# Designing a minibinder against an enterobacterial amidase

The target is N-acetylmuramoyl-L-alanine amidase from Enterobacteriaceae, an enzyme that cuts bacterial cell wall peptidoglycan, and the sequence used may be just one domain of it. The site is a mostly helical surface near the start of the chain, with aromatic, aliphatic and charged side chains. The binder has 68 residues and three helices.

Target sequence: MNAHWSSKKSNFFRKNIKLLTKYLFFESQGIPDKVDIVSRLKTYGYSISGVETDDGYKALVRAFQLHFRQKNYDGIMDAETAAILYALLEKYFPGK

Starting binder: SPEAARRLARELDLFADQFAQGGRSFDEDKRRFRAILERSGLFSEARIERAMVRFERLLEALRRLAQQ

Backbone model:
Amino acid sequence: MNAHWSSKKSNFFRKNIKLLTKYLFFESQGIPDKVDIVSRLKTYGYSISGVETDDGYKALVRAFQLHFRQKNYDGIMDAETAAILYALLEKYFPGK
Amino acid sequence: SPEAARRLARELDLFADQFAQGGRSFDEDKRRFRAILERSGLFSEARIERAMVRFERLLEALRRLAQQ
Repeated sequence: MNAHWSSKKSNFFRKNIKLLTKYLFFESQGIPDKVDIVSRLKTYGYSISGVETDDGYKALVRAFQLHFRQKNYDGIMDAETAAILYALLEKYFPGK
Repeated sequence: SPEAARRLARELDLFADQFAQGGRSFDEDKRRFRAILERSGLFSEARIERAMVRFERLLEALRRLAQQ
């Protein structure tokens, strides 16, 4: 059953509202702890070997940013990077 | 508060579903989105205004797609 809108337009809107909501929440309330972030990156499929050091963690975050936030890949987990990560997990790994 | 954050998440999910159905002007959608953020009590006015700028850009992107 097709709505009056294409499914592409509807999915585009839902994705962008969820992303905006997560960004706003993390900006105002703080991003999750490093342990939670690393767990989510592992769930998405990244290798987490080496994250016990600051340099290893920074490299992991930078690798994620190079795929999903190419304007800023400084290896610093910020509200926008976290919003992208958690939105991807909600979309592709629901319930995890 | 964690309860306020959970309530906000539910309201925004419902808002996104209702928006996808259509039938409202962009001005009404902007008012509803702002009201949801204001009711949450989680955001300063400055943060709400920044979110509204991003939301308006999203609506303009949808307008362009609808014209193709």

All structures and binding outcomes here are computational estimates, and none has been measured. Each mutant is made from the best design so far and compared with it, and every replacement is in the binder.

## The hydrophobic face

Does the A5S+L58D+A61W mutant bind the target more tightly or more loosely than the starting design?

More loosely, by prediction. In the starting binder, Ala5 in helix 1 rests on the target's Phe25. In helix 3, Leu58 sits among the target's Phe12, Phe13, Asn16 and Ile17, while Ala61 meets Phe12. The mutant cannot be placed reliably on the target, so its contacts are unknown. Burying aspartate's charge in a mostly oily patch could be costly, and tryptophan may be too big, but no single replacement can be blamed.

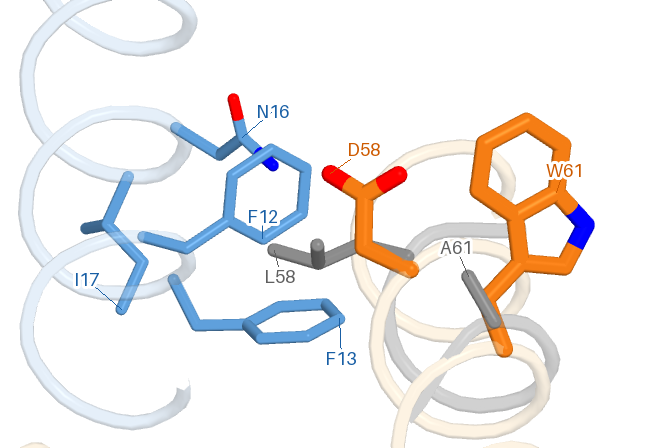
L58D and A61W are shown near the target's Phe12, Phe13, Asn16 and Ile17, with old side chains gray, new ones orange and target residues blue. Each close-up shows one of several predicted models, with close polar atoms joined by dashes; some don't hold up in repeat predictions, and the text doesn't count them.

Would the F43L mutant bind less well than the best design so far?

No, it is predicted to bind about as well. Phe43, in a binder loop, lies against the target's Leu24 and Ser28, which the smaller leucine only grazes. The binder also loses Leu37's contact with Leu24, Arg47's with Ser28 and Arg50's salt bridge to Glu27. The contacts do not explain why these losses cost so little.

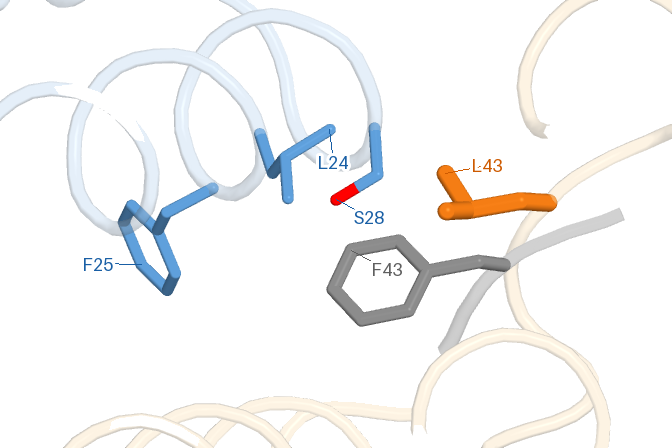
F43L is shown with the target's Leu24, Phe25 and Ser28.

Would you keep the F19Y+F43Y mutant or drop it?

Either would do, since predicted binding hardly shifts, and the starting design stays. Tyr19 in helix 1 meets the target's Phe13, and Tyr43 meets its Leu24 and Ser28, just as the phenylalanines do. Both positions seem to have room for an added hydroxyl group.

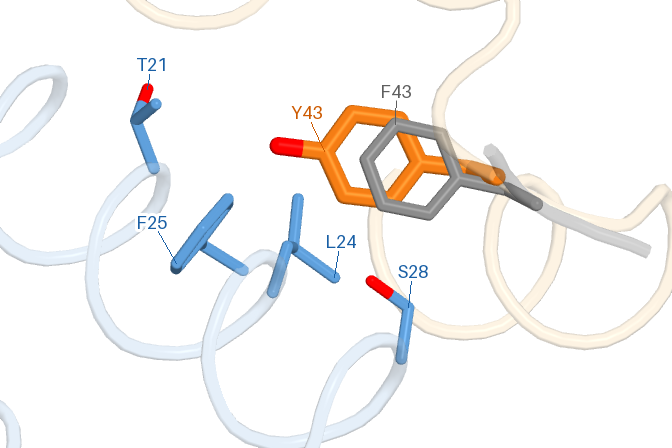
F43Y is shown with the target's Thr21, Leu24, Phe25 and Ser28.

Would A5V help or hurt the interaction with the target?

Neither, according to the model. Valine rests on the target's Phe25 as alanine does, and the binder's Leu12 picks up a contact with Ile17. A slightly larger nonpolar group apparently fits here without adding much.

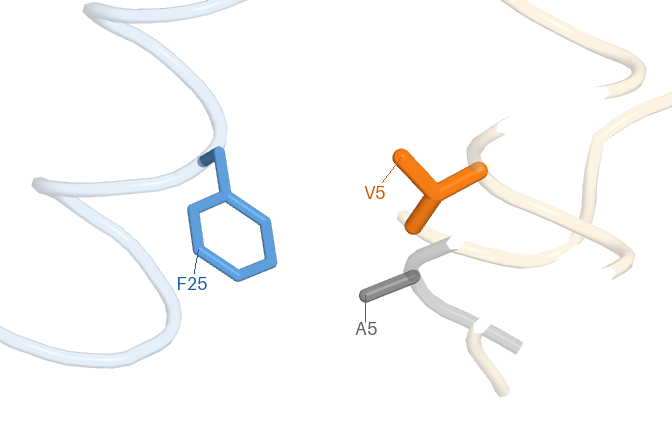
A5V is shown beside the target's Phe25.

## The end of helix 1 and the Leu24 patch

Does Q21E tend to improve or spoil binding?

It seems to do neither in the prediction. Position 21 lies at the end of the binder's helix 1, where neither glutamine nor glutamate holds a lasting contact with the target. The new charge probably just faces water.

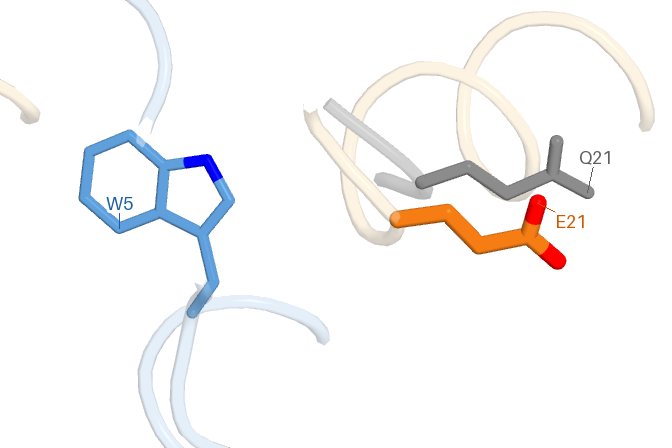
Q21E is shown with the target's Trp5.

Is A20M an upgrade?

No, it is predicted to be more of a sideways step. Ala20 in helix 1 only brushes the target's Ser10 and Arg14. Methionine reaches both, along with Phe13, and the binder's Leu62 gains a contact with Trp5. Serine and arginine are polar, so covering them with a nonpolar chain may earn little.

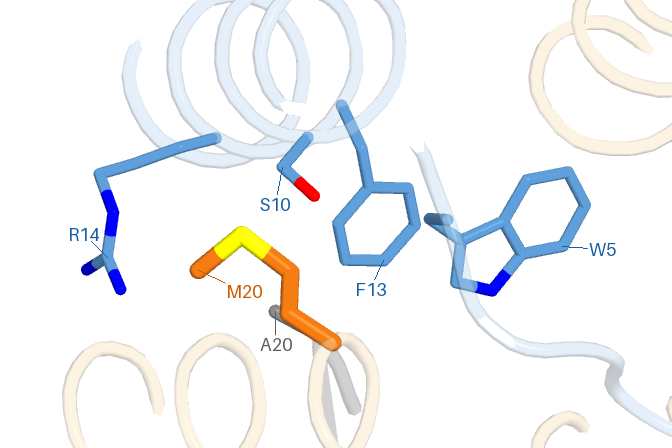
A20M is shown with the target's Trp5, Ser10, Phe13 and Arg14.

Does the L37R mutant bind more tightly or more loosely than the best design so far?

Far more loosely, the model predicts. Leu37 in helix 2 presses against the target's Leu24, and with arginine there no dependable arrangement of the complex emerges. A long, charged side chain probably suits this leucine pairing poorly, and it may also disturb the binder's own packing.

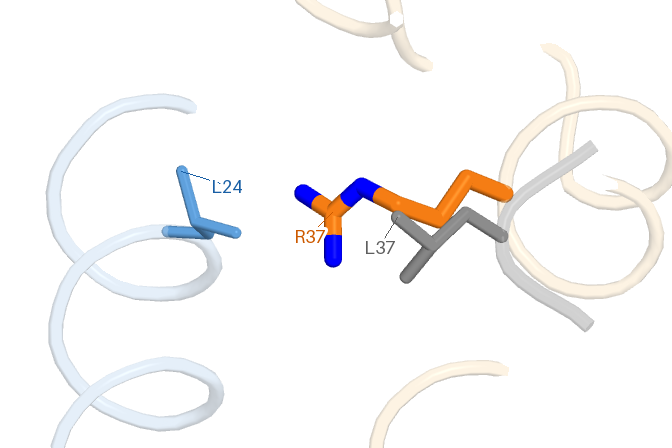
L37R is shown beside the target's Leu24.

Would the Q21M+L42M+L65I mutant bind less well than the best design so far?

No, its computed binding is about the same. Met21 skims the target's Ala3 and Trp5, where glutamine has no regular partner. In the loop, Leu42's faint contacts with the target's Ser28 and Gln29 give way to Met42 lying on Phe25. Ile65 in helix 3 keeps leucine's contact with the target's Phe12. These modest changes may each matter little, or they may offset one another.

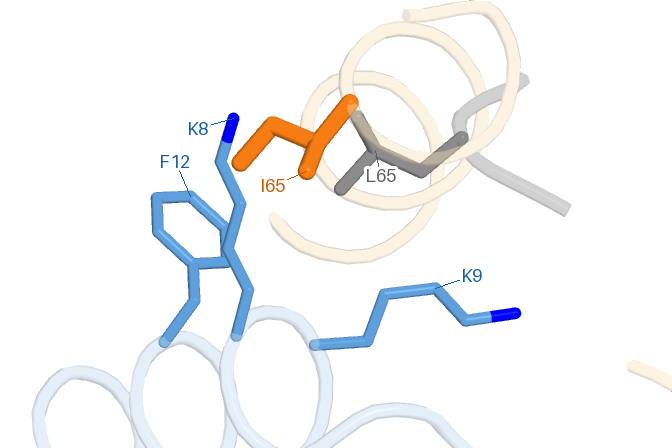
L65I is shown with the target's Lys8, Lys9 and Phe12.

Would you keep the A20E mutant or drop it?

Keep it: predicted binding improves, and it becomes the best design so far. Where alanine hardly reaches the target, glutamate lies against Ser10, hydrogen bonds to it and forms a salt bridge with Arg14. The binder's Asp13 also gains a salt bridge and a backbone hydrogen bond with Arg14, and Leu8 meets Thr21, although Leu58 loses Ile17. Methionine reaches the same spot without benefit, which suggests that matching the polar chemistry matters more than filling the space.

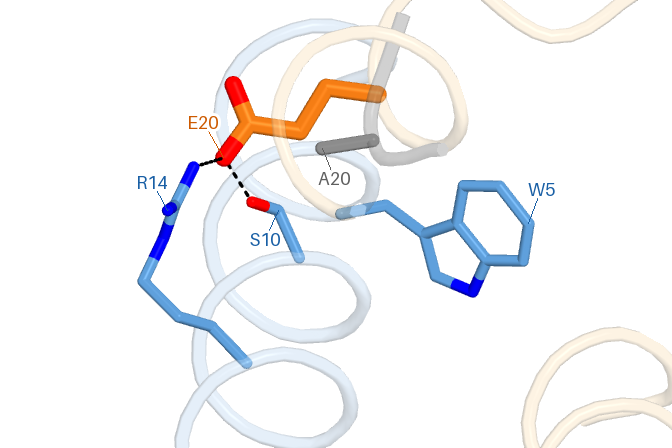
A20E is shown with the target's Trp5, Ser10 and Arg14.

## Around Glu27 and Phe13

Would R47Q help or hurt the interaction?

Neither, in the prediction. In the A20E design, Arg47 of helix 3 lies along the target's Leu24, Glu27 and Ser28 and forms a salt bridge with Glu27. Glutamine keeps only the Ser28 contact, while the binder's Leu42 gains a backbone hydrogen bond with Ser28. The salt bridge appears dispensable, perhaps because water competes for it.

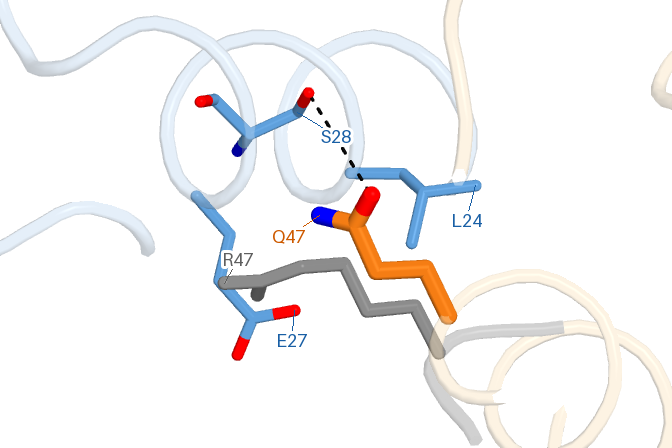
R47Q is shown with the target's Leu24, Glu27 and Ser28.

Does F19M tend to improve or spoil binding?

The model suggests it does neither. Methionine preserves Phe19's contact with the target's Phe13 and adds packing and a backbone hydrogen bond with Trp5. Elsewhere, the binder's Glu20 reaches Trp5, and Phe33 and Leu58 reach Ile17, but Asp13 loses its links to Arg14 and Lys18. Gains and losses may balance, and position 19 does not seem to need a ring.

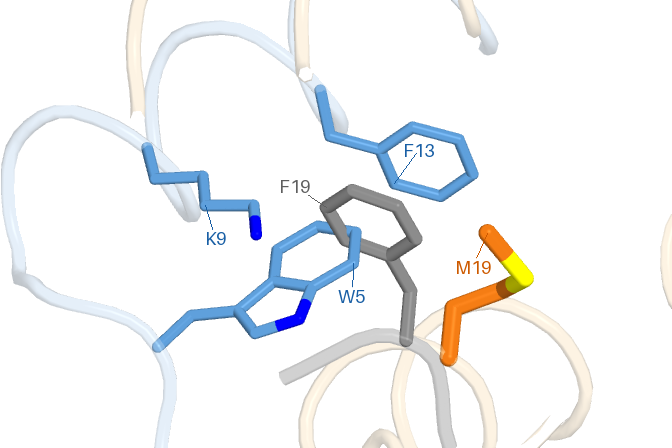
F19M is shown with the target's Trp5, Lys9 and Phe13.

Is F55W an upgrade?

No, it is predicted to be a steep downgrade. Phe55 in helix 3 fits against the target's Phe13 and Ile17, whereas the tryptophan mutant yields no trustworthy bound structure. Both side chains are aromatic, so the likely problem is the size and shape of the double ring in a snug space.

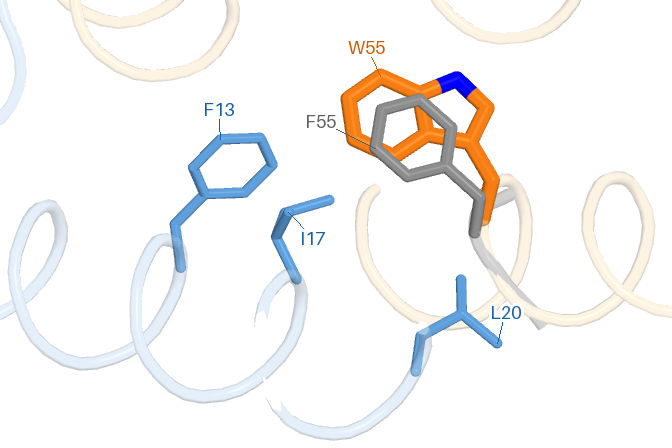
F55W is shown with the target's Phe13, Ile17 and Leu20.

Does the L8H+F15K+R47N mutant bind more tightly or more loosely than the best design so far?

Much more loosely, as computed. Before the change, the binder's Leu8 touches the target's Thr21, Phe15 covers Phe13 and Ile17, and Arg47 pairs with Glu27. Afterward, the binder's position is too uncertain to assign contacts. Putting lysine against two hydrophobic residues is a plausible cause, especially as position 47 can lose its charge harmlessly, but these replacements are not tested separately.

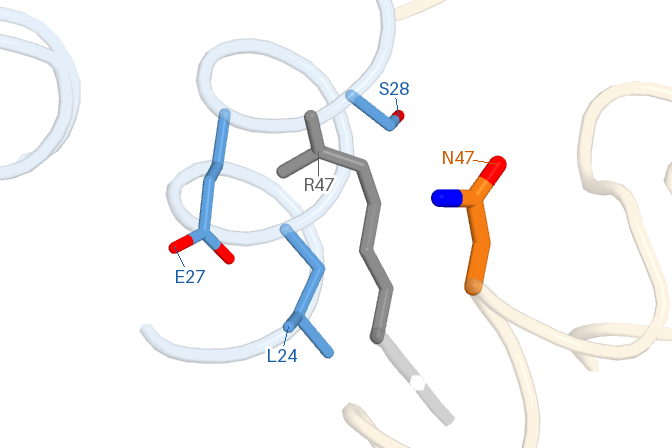
R47N is shown with the target's Leu24, Glu27 and Ser28.

## The rim of the interface

Would the F19M+R54K mutant bind less well than the best design so far?

No, it is predicted to bind far better, and both replacements are carried forward alongside A20E. Met19 keeps the contact with the target's Phe13. Lys54 in helix 3, like arginine, lies across the target's Leu20 and Tyr23 and forms a salt bridge with Glu80. The binder's Ala5 gains Gln29, Ala16 gains Ile17 and Glu20 gains Trp5, while Leu8 loses Thr21 and Asp13 loses Arg14.

Since F19M alone makes little difference, the gain seems to require R54K, either by itself or in combination. The contacts do not account for its size.

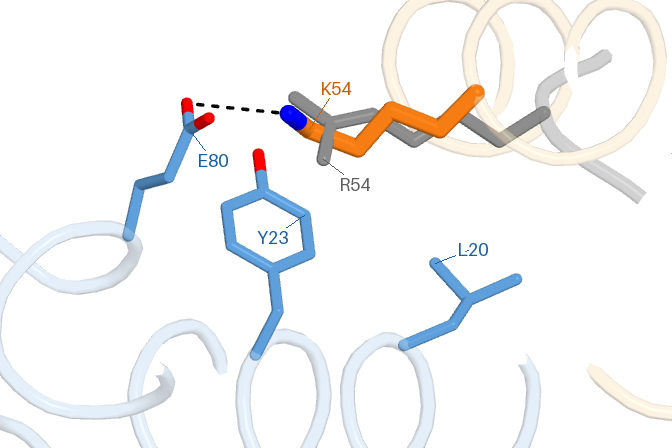
R54K is shown with the target's Leu20, Tyr23 and Glu80.

Would you keep the E20H+R50I+K54N mutant or drop it?

Drop it, because predicted binding suffers badly. His20 retains the hydrogen bond to the target's Ser10 and the contact with Trp5, but gives up Phe13 and the salt bridge to Arg14. Arg50 in helix 3 lightly touches the target's Tyr23 and Glu27, and isoleucine holds neither. Asn54 still meets the target's Leu20 but loses Tyr23 and the Glu80 salt bridge. The binder's Leu42, Phe55 and Leu62 also each lose a contact. Removing both charge pairs is a reasonable explanation, though their shares cannot be separated.

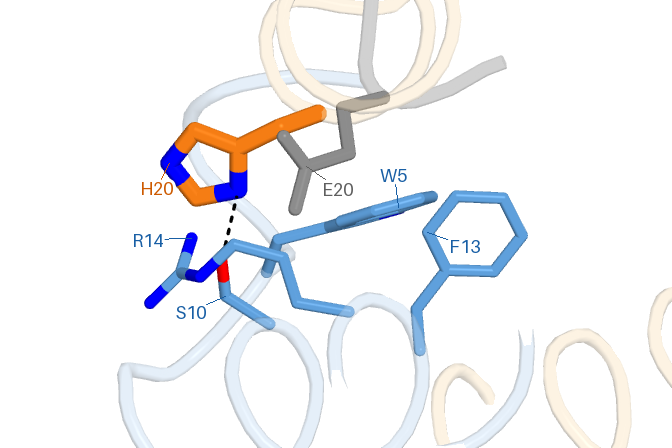
E20H is shown with the target's Trp5, Ser10, Phe13 and Arg14.

Would A9V+R47Q+A61G help or hurt the interaction?

Help, the model predicts, so this becomes the best design so far. Val9 in helix 1 settles against the target's Thr21, which alanine scarcely reaches. Gln47 hydrogen bonds to the target's Glu27, in place of arginine's salt bridge and hydrogen bond to that residue's backbone. Gly61 leaves only a trace of alanine's contact with the target's Phe12. The binder's Leu58 also loses Phe12, and Glu20 packs less against Phe13 and Arg14 while keeping its salt bridge. Valine's closer fit may contribute, and R47Q is neutral in an earlier design, but the credit belongs to the three together.

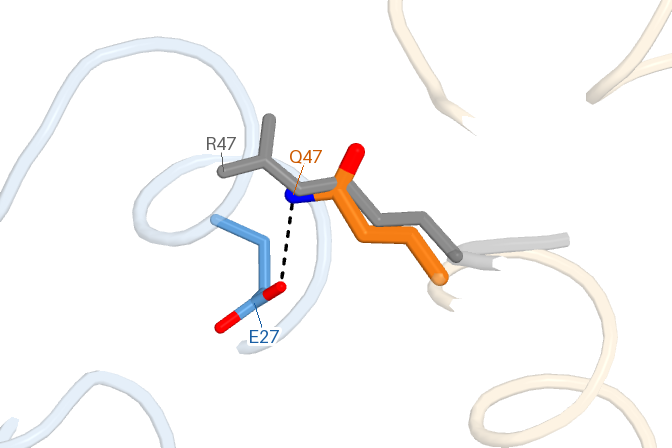
R47Q is shown beside the target's Glu27.

## What this target wants from a binder

The best design overall carries A9V+F19M+A20E+R47Q+R54K+A61G. It is predicted to bind far better than the starting design, and its interface is modelled with confidence.

Final binder: SPEAARRLVRELDLFADQMEQGGRSFDEDKRRFRAILERSGLFSEAQIERAMVKFERLLEGLRRLAQQ

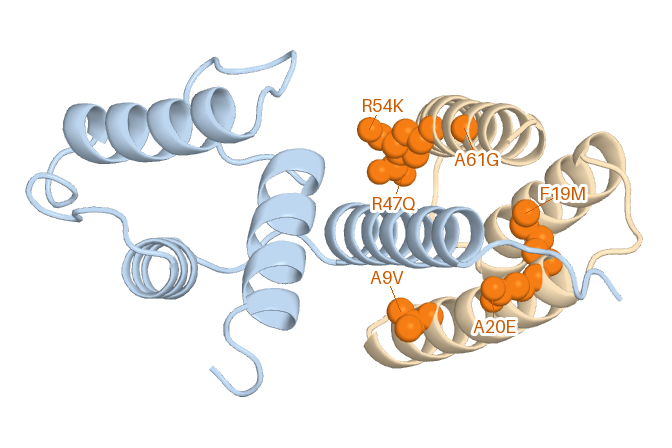
The whole final complex is shown with the target pale blue, the binder pale orange and the side chains that differ from the start as orange spheres.

The predictions favor a well-fitted nonpolar center. The binder's Ala16, Met19, Leu58, Leu62 and Leu65 cover the target's patch of Phe12, Phe13 and Ile17. Its Phe33, Leu37, Phe43 and Phe55 cover Leu20 and Leu24, while Ala5, Val9 and Leu12 meet Phe25 and Thr21. Binder positions 5, 19 and 43 tolerate conservative replacements, with little predicted gain from these alone.

Around that center, the predictions favor complementary polar groups. Glutamate at binder position 20 serves the target's Ser10 and Arg14, with Asp17 also pairing with Arg14. Lysine at position 54, tested alongside Met19, spans Leu20 and Tyr23 to reach Glu80. The target's Glu27 is met by Arg50 and by Gln47, a position that needs no charge.

The predictions disfavor arginine at binder position 37 and tryptophan at 55. Less certainly, because the evidence comes from combined replacements, they argue against charges at positions 15 and 58 and against removing the salt bridges at 20 and 54 together.